Substitutions in an antibody Fv designed against an Abi family protein

Target, an Abi family protein from Bacillota (possibly a single domain): MYRTIKPKLSTKEQIEHLEKKGVKFVLISREEATDYLTKHNNYFKLTAYRKNFQKHPAGKFKGQYIGLDFQMLKDLAIIDMRLR

Starting Fv: VH: EVQLVQSGAEVKKPGASVKVSCKASGYTFTNYIIHWVRQAPGQGLEWIGGILLNFGFAFYRRKFQGRVTMTADTSTSTVYMELSSLRSEDTAVYYCARAPTPFLRYLQYWGQGTLVTVSS VL: DVQVTQSPSSLSASVGDRVTITCRSSQSVLASNGKNYLSWYLHKPGKAPQLLIYEASKRASGVPDRFSGSGSGTDFTLTISSLQPEDFATYYCQQYLQFNFTFGQGTKVEIK

In the starting complex, heavy-chain CDR-H2 covers target Y49, N52, F53, L76 and I79, light-chain CDR-L1 meets the target loop around L27, and both CDR3 loops reach target D75. Numbering is sequential along each chain. All structures and binding effects described here are predicted rather than measured. Each variant is compared with the parent sequence, the best design at that point.

The first variant has light-chain K to F at position 35 and Q to N at position 98, and we expect weaker binding than for the parent sequence. Light-chain K35 has no persistent target contact, and Q98 only grazes target Q71 and D75. The variant cannot be placed reliably, and these sparse contacts do not explain the loss.

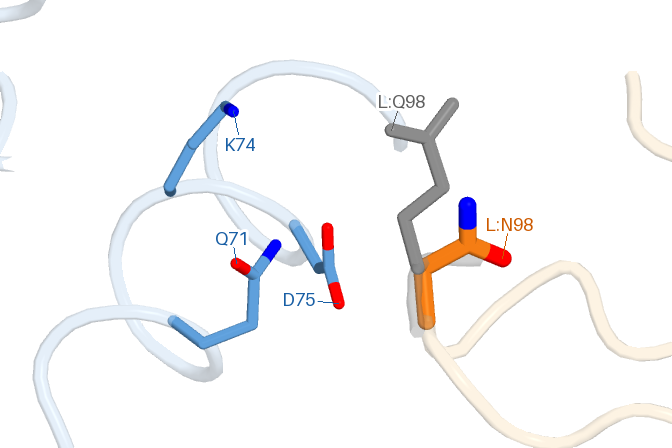
Light-chain Q to N at position 98, with the old side chain gray, the new one orange, and target Q71, K74 and D75 blue. These views use one predicted model apiece and draw its polar contacts as dashes; some don't hold up in repeat predictions, and the text doesn't count them.

With heavy-chain P to L at position 102, the Fv is predicted to outperform the parent sequence. Proline only brushes target G67 and M72, whereas leucine rests against target F53, and neighboring heavy-chain F103 gains contact with target D69. The longer hydrophobic side chain plausibly covers an aromatic surface that proline cannot reach. The substitution is carried forward.

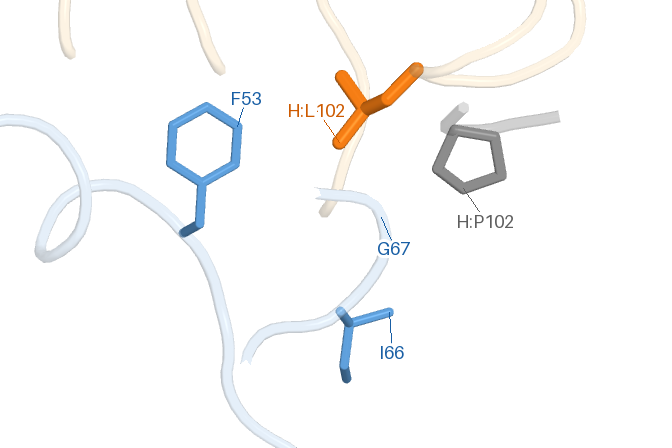
Heavy-chain P to L at position 102, with target F53, I66 and G67.

For heavy-chain F to T at position 59 and F to I at position 103, predicted binding worsens greatly. In the parent, the first ring contacts target L76 and I79, and the second target D69. The variant has no dependable placement. Threonine may be too small to cover the hydrophobic pair, but neither substitution is isolated.

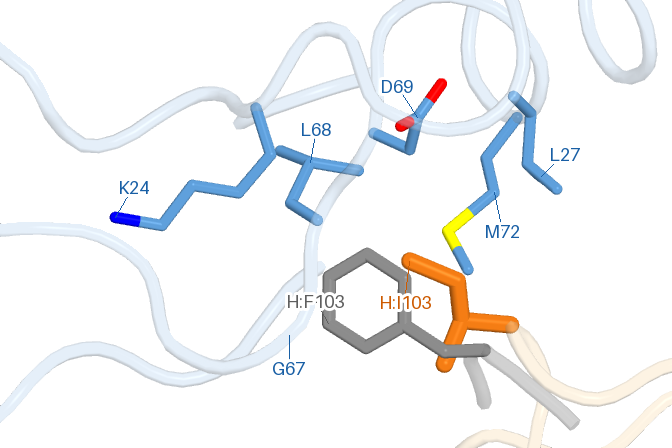
Heavy-chain F to I at position 103, near target L27, G67, D69 and M72.

Modelling heavy-chain F to Y at position 59 with light-chain Y to N at position 37 gives severely impaired binding and an uncertain pose. The added hydroxyl may be poorly accommodated beside target L76 and I79, while asparagine removes a ring that lies against target L27. Either change could be responsible.

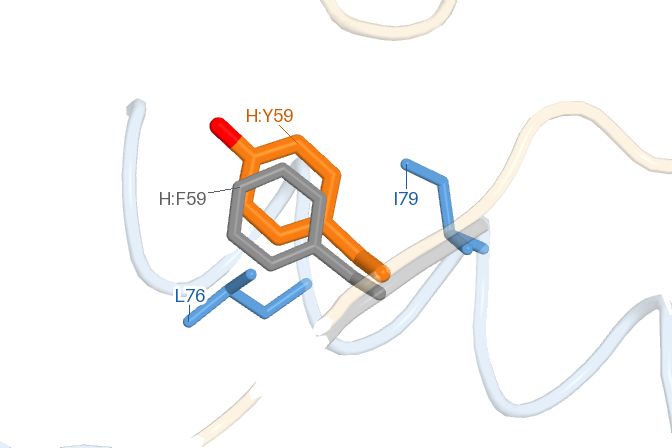
Heavy-chain F to Y at position 59, overlaid on the parent pose, with target L76 and I79.

Light-chain A to Y at position 31 is predicted to make a much worse binder. Alanine sits directly against target L27, and no reliable complex emerges with tyrosine. The likely reason is crowding, since a phenol ring needs far more room than a methyl group.

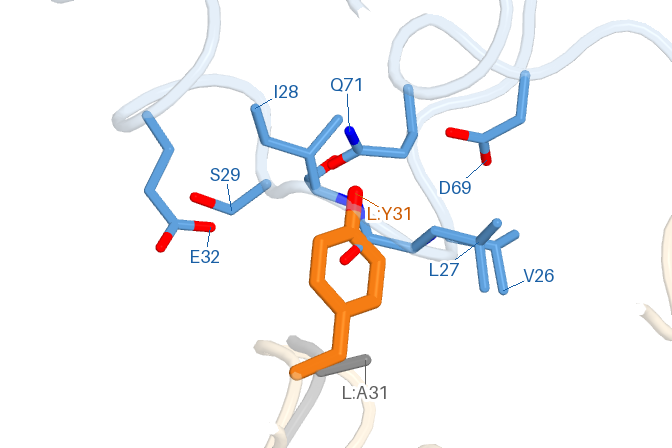
Light-chain A to Y at position 31, overlaid on the parent pose, near target V26 to S29 and Q71.

The variant with heavy-chain F to L at position 57 and light-chain A to R at position 31 looks far worse than the parent sequence in the predictions, and its pose is unresolved. Leucine removes a ring spanning target Y49, N52 and L76. Arginine brings bulk and charge beside target L27 and may crowd it, although the two effects cannot be separated.

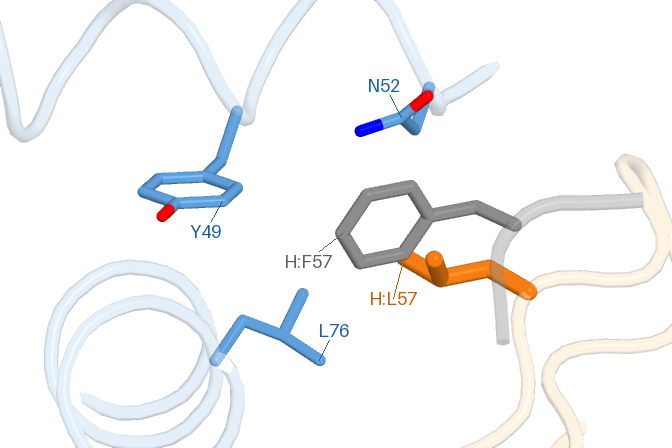
Heavy-chain F to L at position 57, with target Y49, N52 and L76.

For heavy-chain N to Q at position 31 and L to S at position 102, we expect much weaker binding. The parent asparagine only skims target Q54 and I66, while the leucine lies against target F53. Losing that hydrophobic contact is a plausible cause, but the paired variant yields no trustworthy structure to support this.

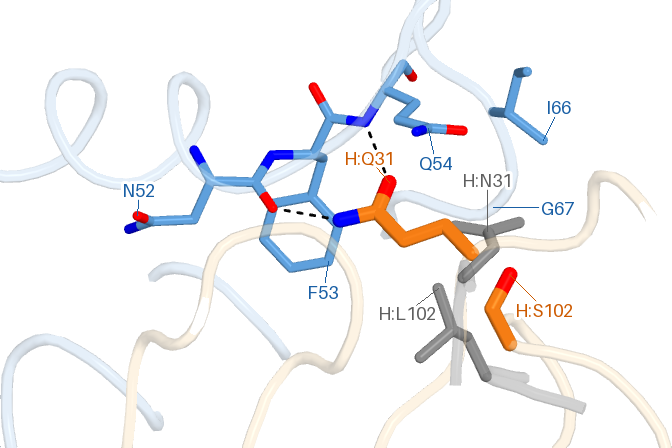
Heavy-chain N to Q at position 31 and L to S at position 102, near target F53, Q54 and I66.

With light-chain S to T at position 32 and N to G at position 33, the Fv is computed to underperform the parent sequence by a wide margin. The serine hydrogen bonds to the target backbone from V26 through S29, and the asparagine pairs backbone to backbone with target V26. The variant cannot be positioned with confidence. Threonine's branching or glycine's flexibility could disturb this close fit.

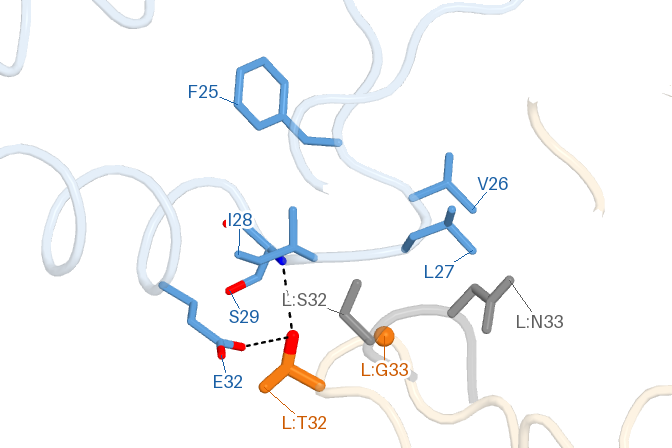
Light-chain S to T at position 32 and N to G at position 33, beside target F25 to S29.

For heavy-chain F to I at position 103 and light-chain L to R at position 97, predicted binding improves greatly. Isoleucine contacts target G67 in place of D69, and heavy-chain L102 also reaches G67. Where light-chain L97 only grazes target Q71 and D75, arginine hydrogen bonds to Q71 and the backbone of target L27. Its long polar side chain appears to suit these acceptors, though the gain belongs to the pair. Both are carried forward. Isoleucine's acceptability here suggests that threonine at heavy-chain position 59 contributes to the earlier loss.

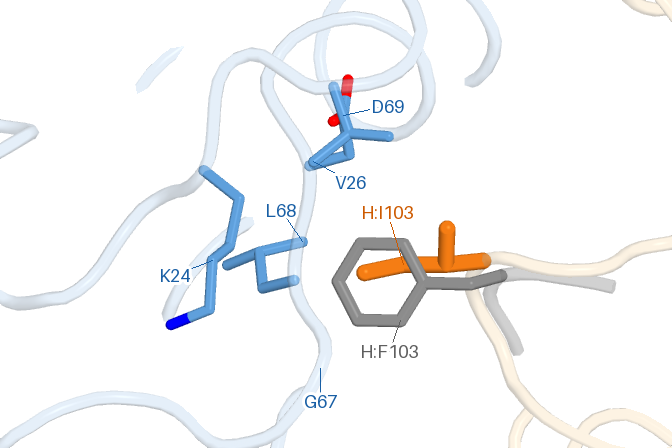
Heavy-chain F to I at position 103, with target K24, V26, G67 and D69.

Modelling light-chain Q to F at position 98 gives strongly impaired binding. Glutamine lies at the fringe of target Q71 and D75, whereas phenylalanine presses against Q71, and light-chain R97 loses its hydrogen bond to that residue. The ring seems to displace a polar interaction that new contacts elsewhere do not replace.

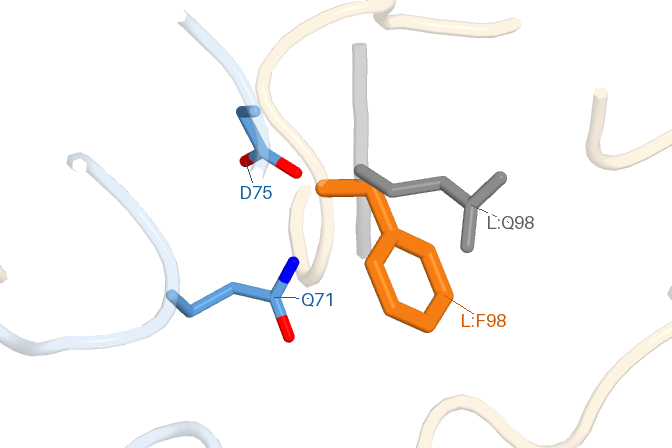
Light-chain Q to F at position 98, with target Q71 and D75.

Light-chain N to P at position 100 is predicted to be roughly neutral. Both residues make only glancing contact with target I79, so little appears to be gained or lost. The parent sequence is retained.

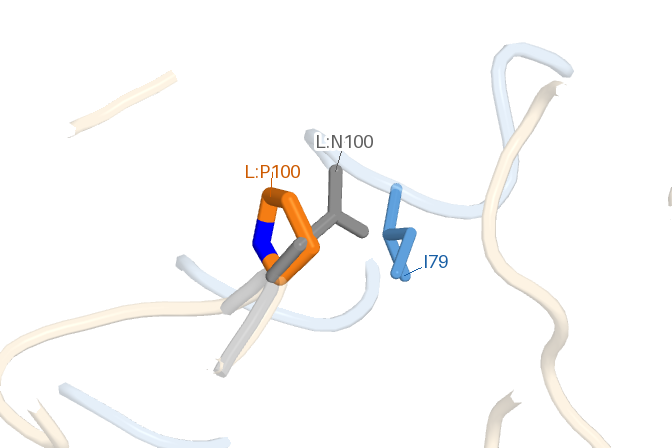
Light-chain N to P at position 100, beside target I79.

The variant with heavy-chain F to S at position 55 and light-chain Y to L at position 37 looks like a better binder in the predictions. Serine keeps the contact with target N52 and adds a hydrogen bond to its backbone, suggesting that a small polar group suffices there. Leucine largely gives up tyrosine's contact with target L27, which heavy-chain I103 now reaches, and light-chain S32 gains a hydrogen bond to the target I28 backbone. Both substitutions are carried forward, with their separate contributions unknown.

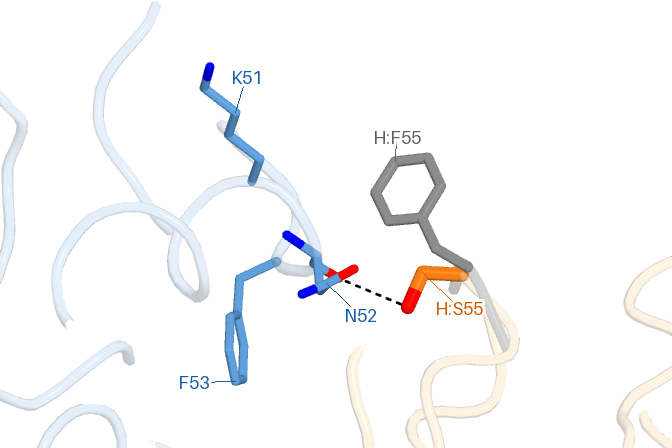
Heavy-chain F to S at position 55, with target K51, N52 and F53.

For heavy-chain I to H at position 33, we expect much weaker binding than for the parent sequence. Isoleucine rests on target M72, while histidine finds no lasting contact. Heavy-chain N31 also loses target Q54 and I66, and heavy-chain L102 loses target F53. The more polar ring probably suits methionine poorly and unsettles its neighbors.

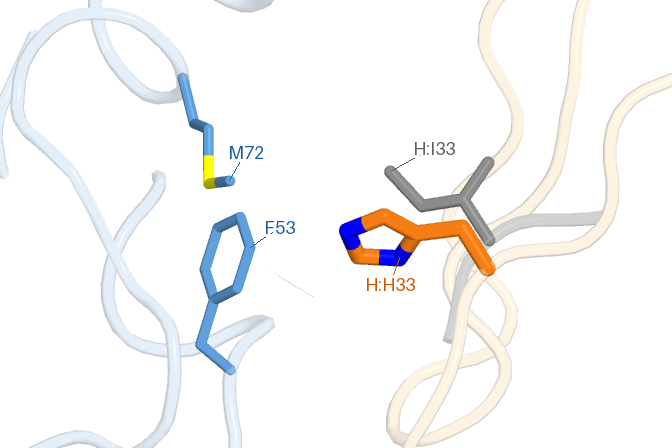
Heavy-chain I to H at position 33, with target F53 and M72.

With heavy-chain F to S at position 29 and light-chain Q to S at position 98, the Fv is predicted to underperform the parent sequence. Heavy-chain position 29 makes no stable target contact in either form. The light-chain serine still grazes target D75 but no longer Q71, and adjacent light-chain F99 loses target L76 and I79. An indirect shift in CDR-L3 may account for the decline.

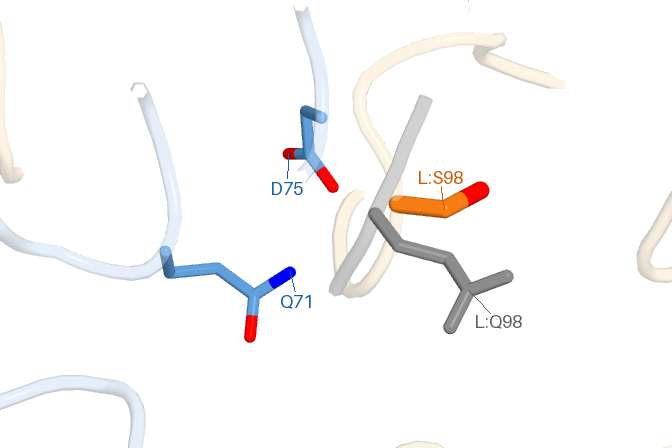
Light-chain Q to S at position 98, with target Q71 and D75.

For heavy-chain L to T at position 102 and light-chain N to F at position 100, computed binding worsens sharply. Threonine trades leucine's packing against target F53 and G67 for a hydrogen bond to the G67 backbone. Phenylalanine extends a marginal contact with target I79 across D75, L76 and I79, yet heavy-chain N31, I33 and L52 lose contact with target Q54, M72 and N52, respectively. Either substitution may be disturbing the fit of the heavy chain.

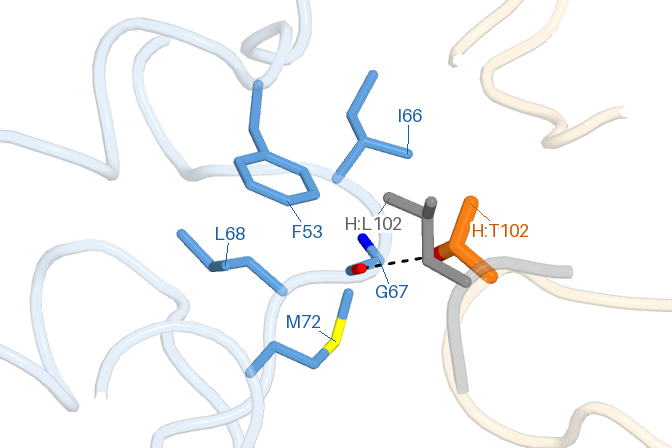
Heavy-chain L to T at position 102, near target F53, G67 and M72.

Modelling heavy-chain F to S at position 29 and F to M at position 57 gives essentially unaltered binding, and the parent sequence is retained. Position 29 again lacks a steady target partner. Methionine keeps target N52 and L76 and exchanges Y49 for F53, while light-chain F99 loses target L76. A long, flexible hydrophobic side chain apparently can stand in for the ring.

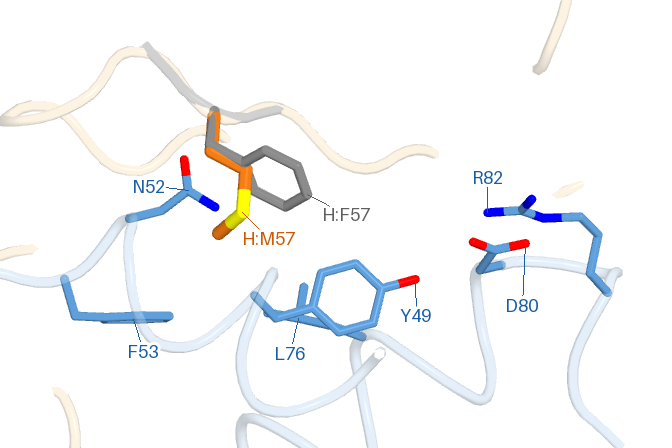
Heavy-chain F to M at position 57, near target Y49, N52, F53 and L76.

The variant with heavy-chain F to Q at position 57 and light-chain A to Y at position 31 looks far worse in the predictions and has no reliable pose. Glutamine replaces the ring contacting target Y49, N52 and L76 with a polar amide. However, the tyrosine beside target L27 is strongly unfavorable on its own in an earlier parent, so glutamine's effect remains unknown.

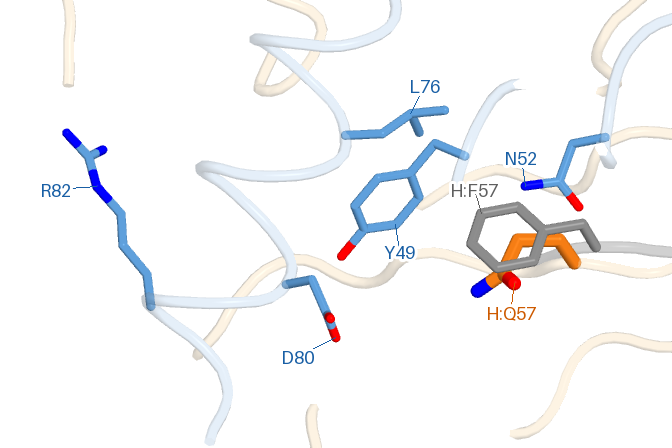
Heavy-chain F to Q at position 57, near target Y49, N52 and L76.

The best design overall is predicted to bind far better than the starting Fv, with a confidently modelled interface. It carries heavy-chain F to S at position 55, P to L at position 102 and F to I at position 103, with light-chain Y to L at position 37 and L to R at position 97.

Final Fv: VH: EVQLVQSGAEVKKPGASVKVSCKASGYTFTNYIIHWVRQAPGQGLEWIGGILLNSGFAFYRRKFQGRVTMTADTSTSTVYMELSSLRSEDTAVYYCARAPTLILRYLQYWGQGTLVTVSS VL: DVQVTQSPSSLSASVGDRVTITCRSSQSVLASNGKNLLSWYLHKPGKAPQLLIYEASKRASGVPDRFSGSGSGTDFTLTISSLQPEDFATYYCQQYRQFNFTFGQGTKVEIK

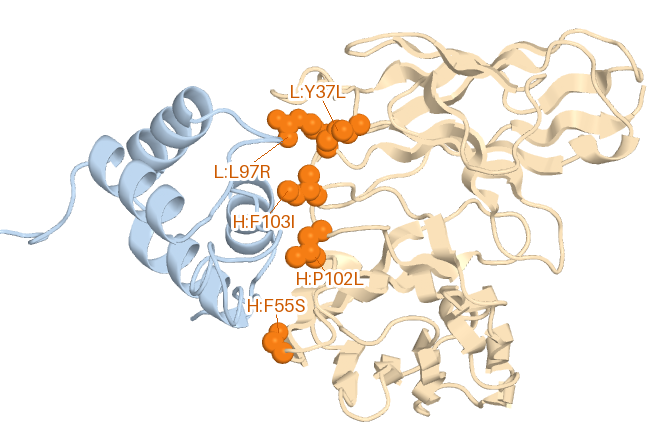
The final complex, with the target pale blue, the Fv pale orange, and side chains that differ from the start as orange spheres.

Against this target, the predictions favor hydrophobic coverage bordered by hydrogen bonds. Single substitutions support leucine at heavy-chain position 102 against target F53, isoleucine at heavy-chain position 33 against target M72, and a small residue at light-chain position 31 beside target L27. Paired substitutions suggest, less firmly, that the heavy chain needs phenylalanine or methionine at position 57 and phenylalanine at position 59 over target L76, and accommodates isoleucine at position 103.

The favored polar contacts run from light-chain S32 and N33 to the target backbone around L27, from light-chain R97 to that backbone and target Q71, and from heavy-chain S55 to the target N52 backbone. Heavy-chain R105 forms a salt bridge with target D75, and light-chain F99 covers the surrounding helix, although neither is varied. The predictions argue against bulk at light-chain position 31, an aromatic residue at light-chain position 98, and polar replacements at heavy-chain position 33 and probably 102. Added packing is not favored where it costs established contacts nearby.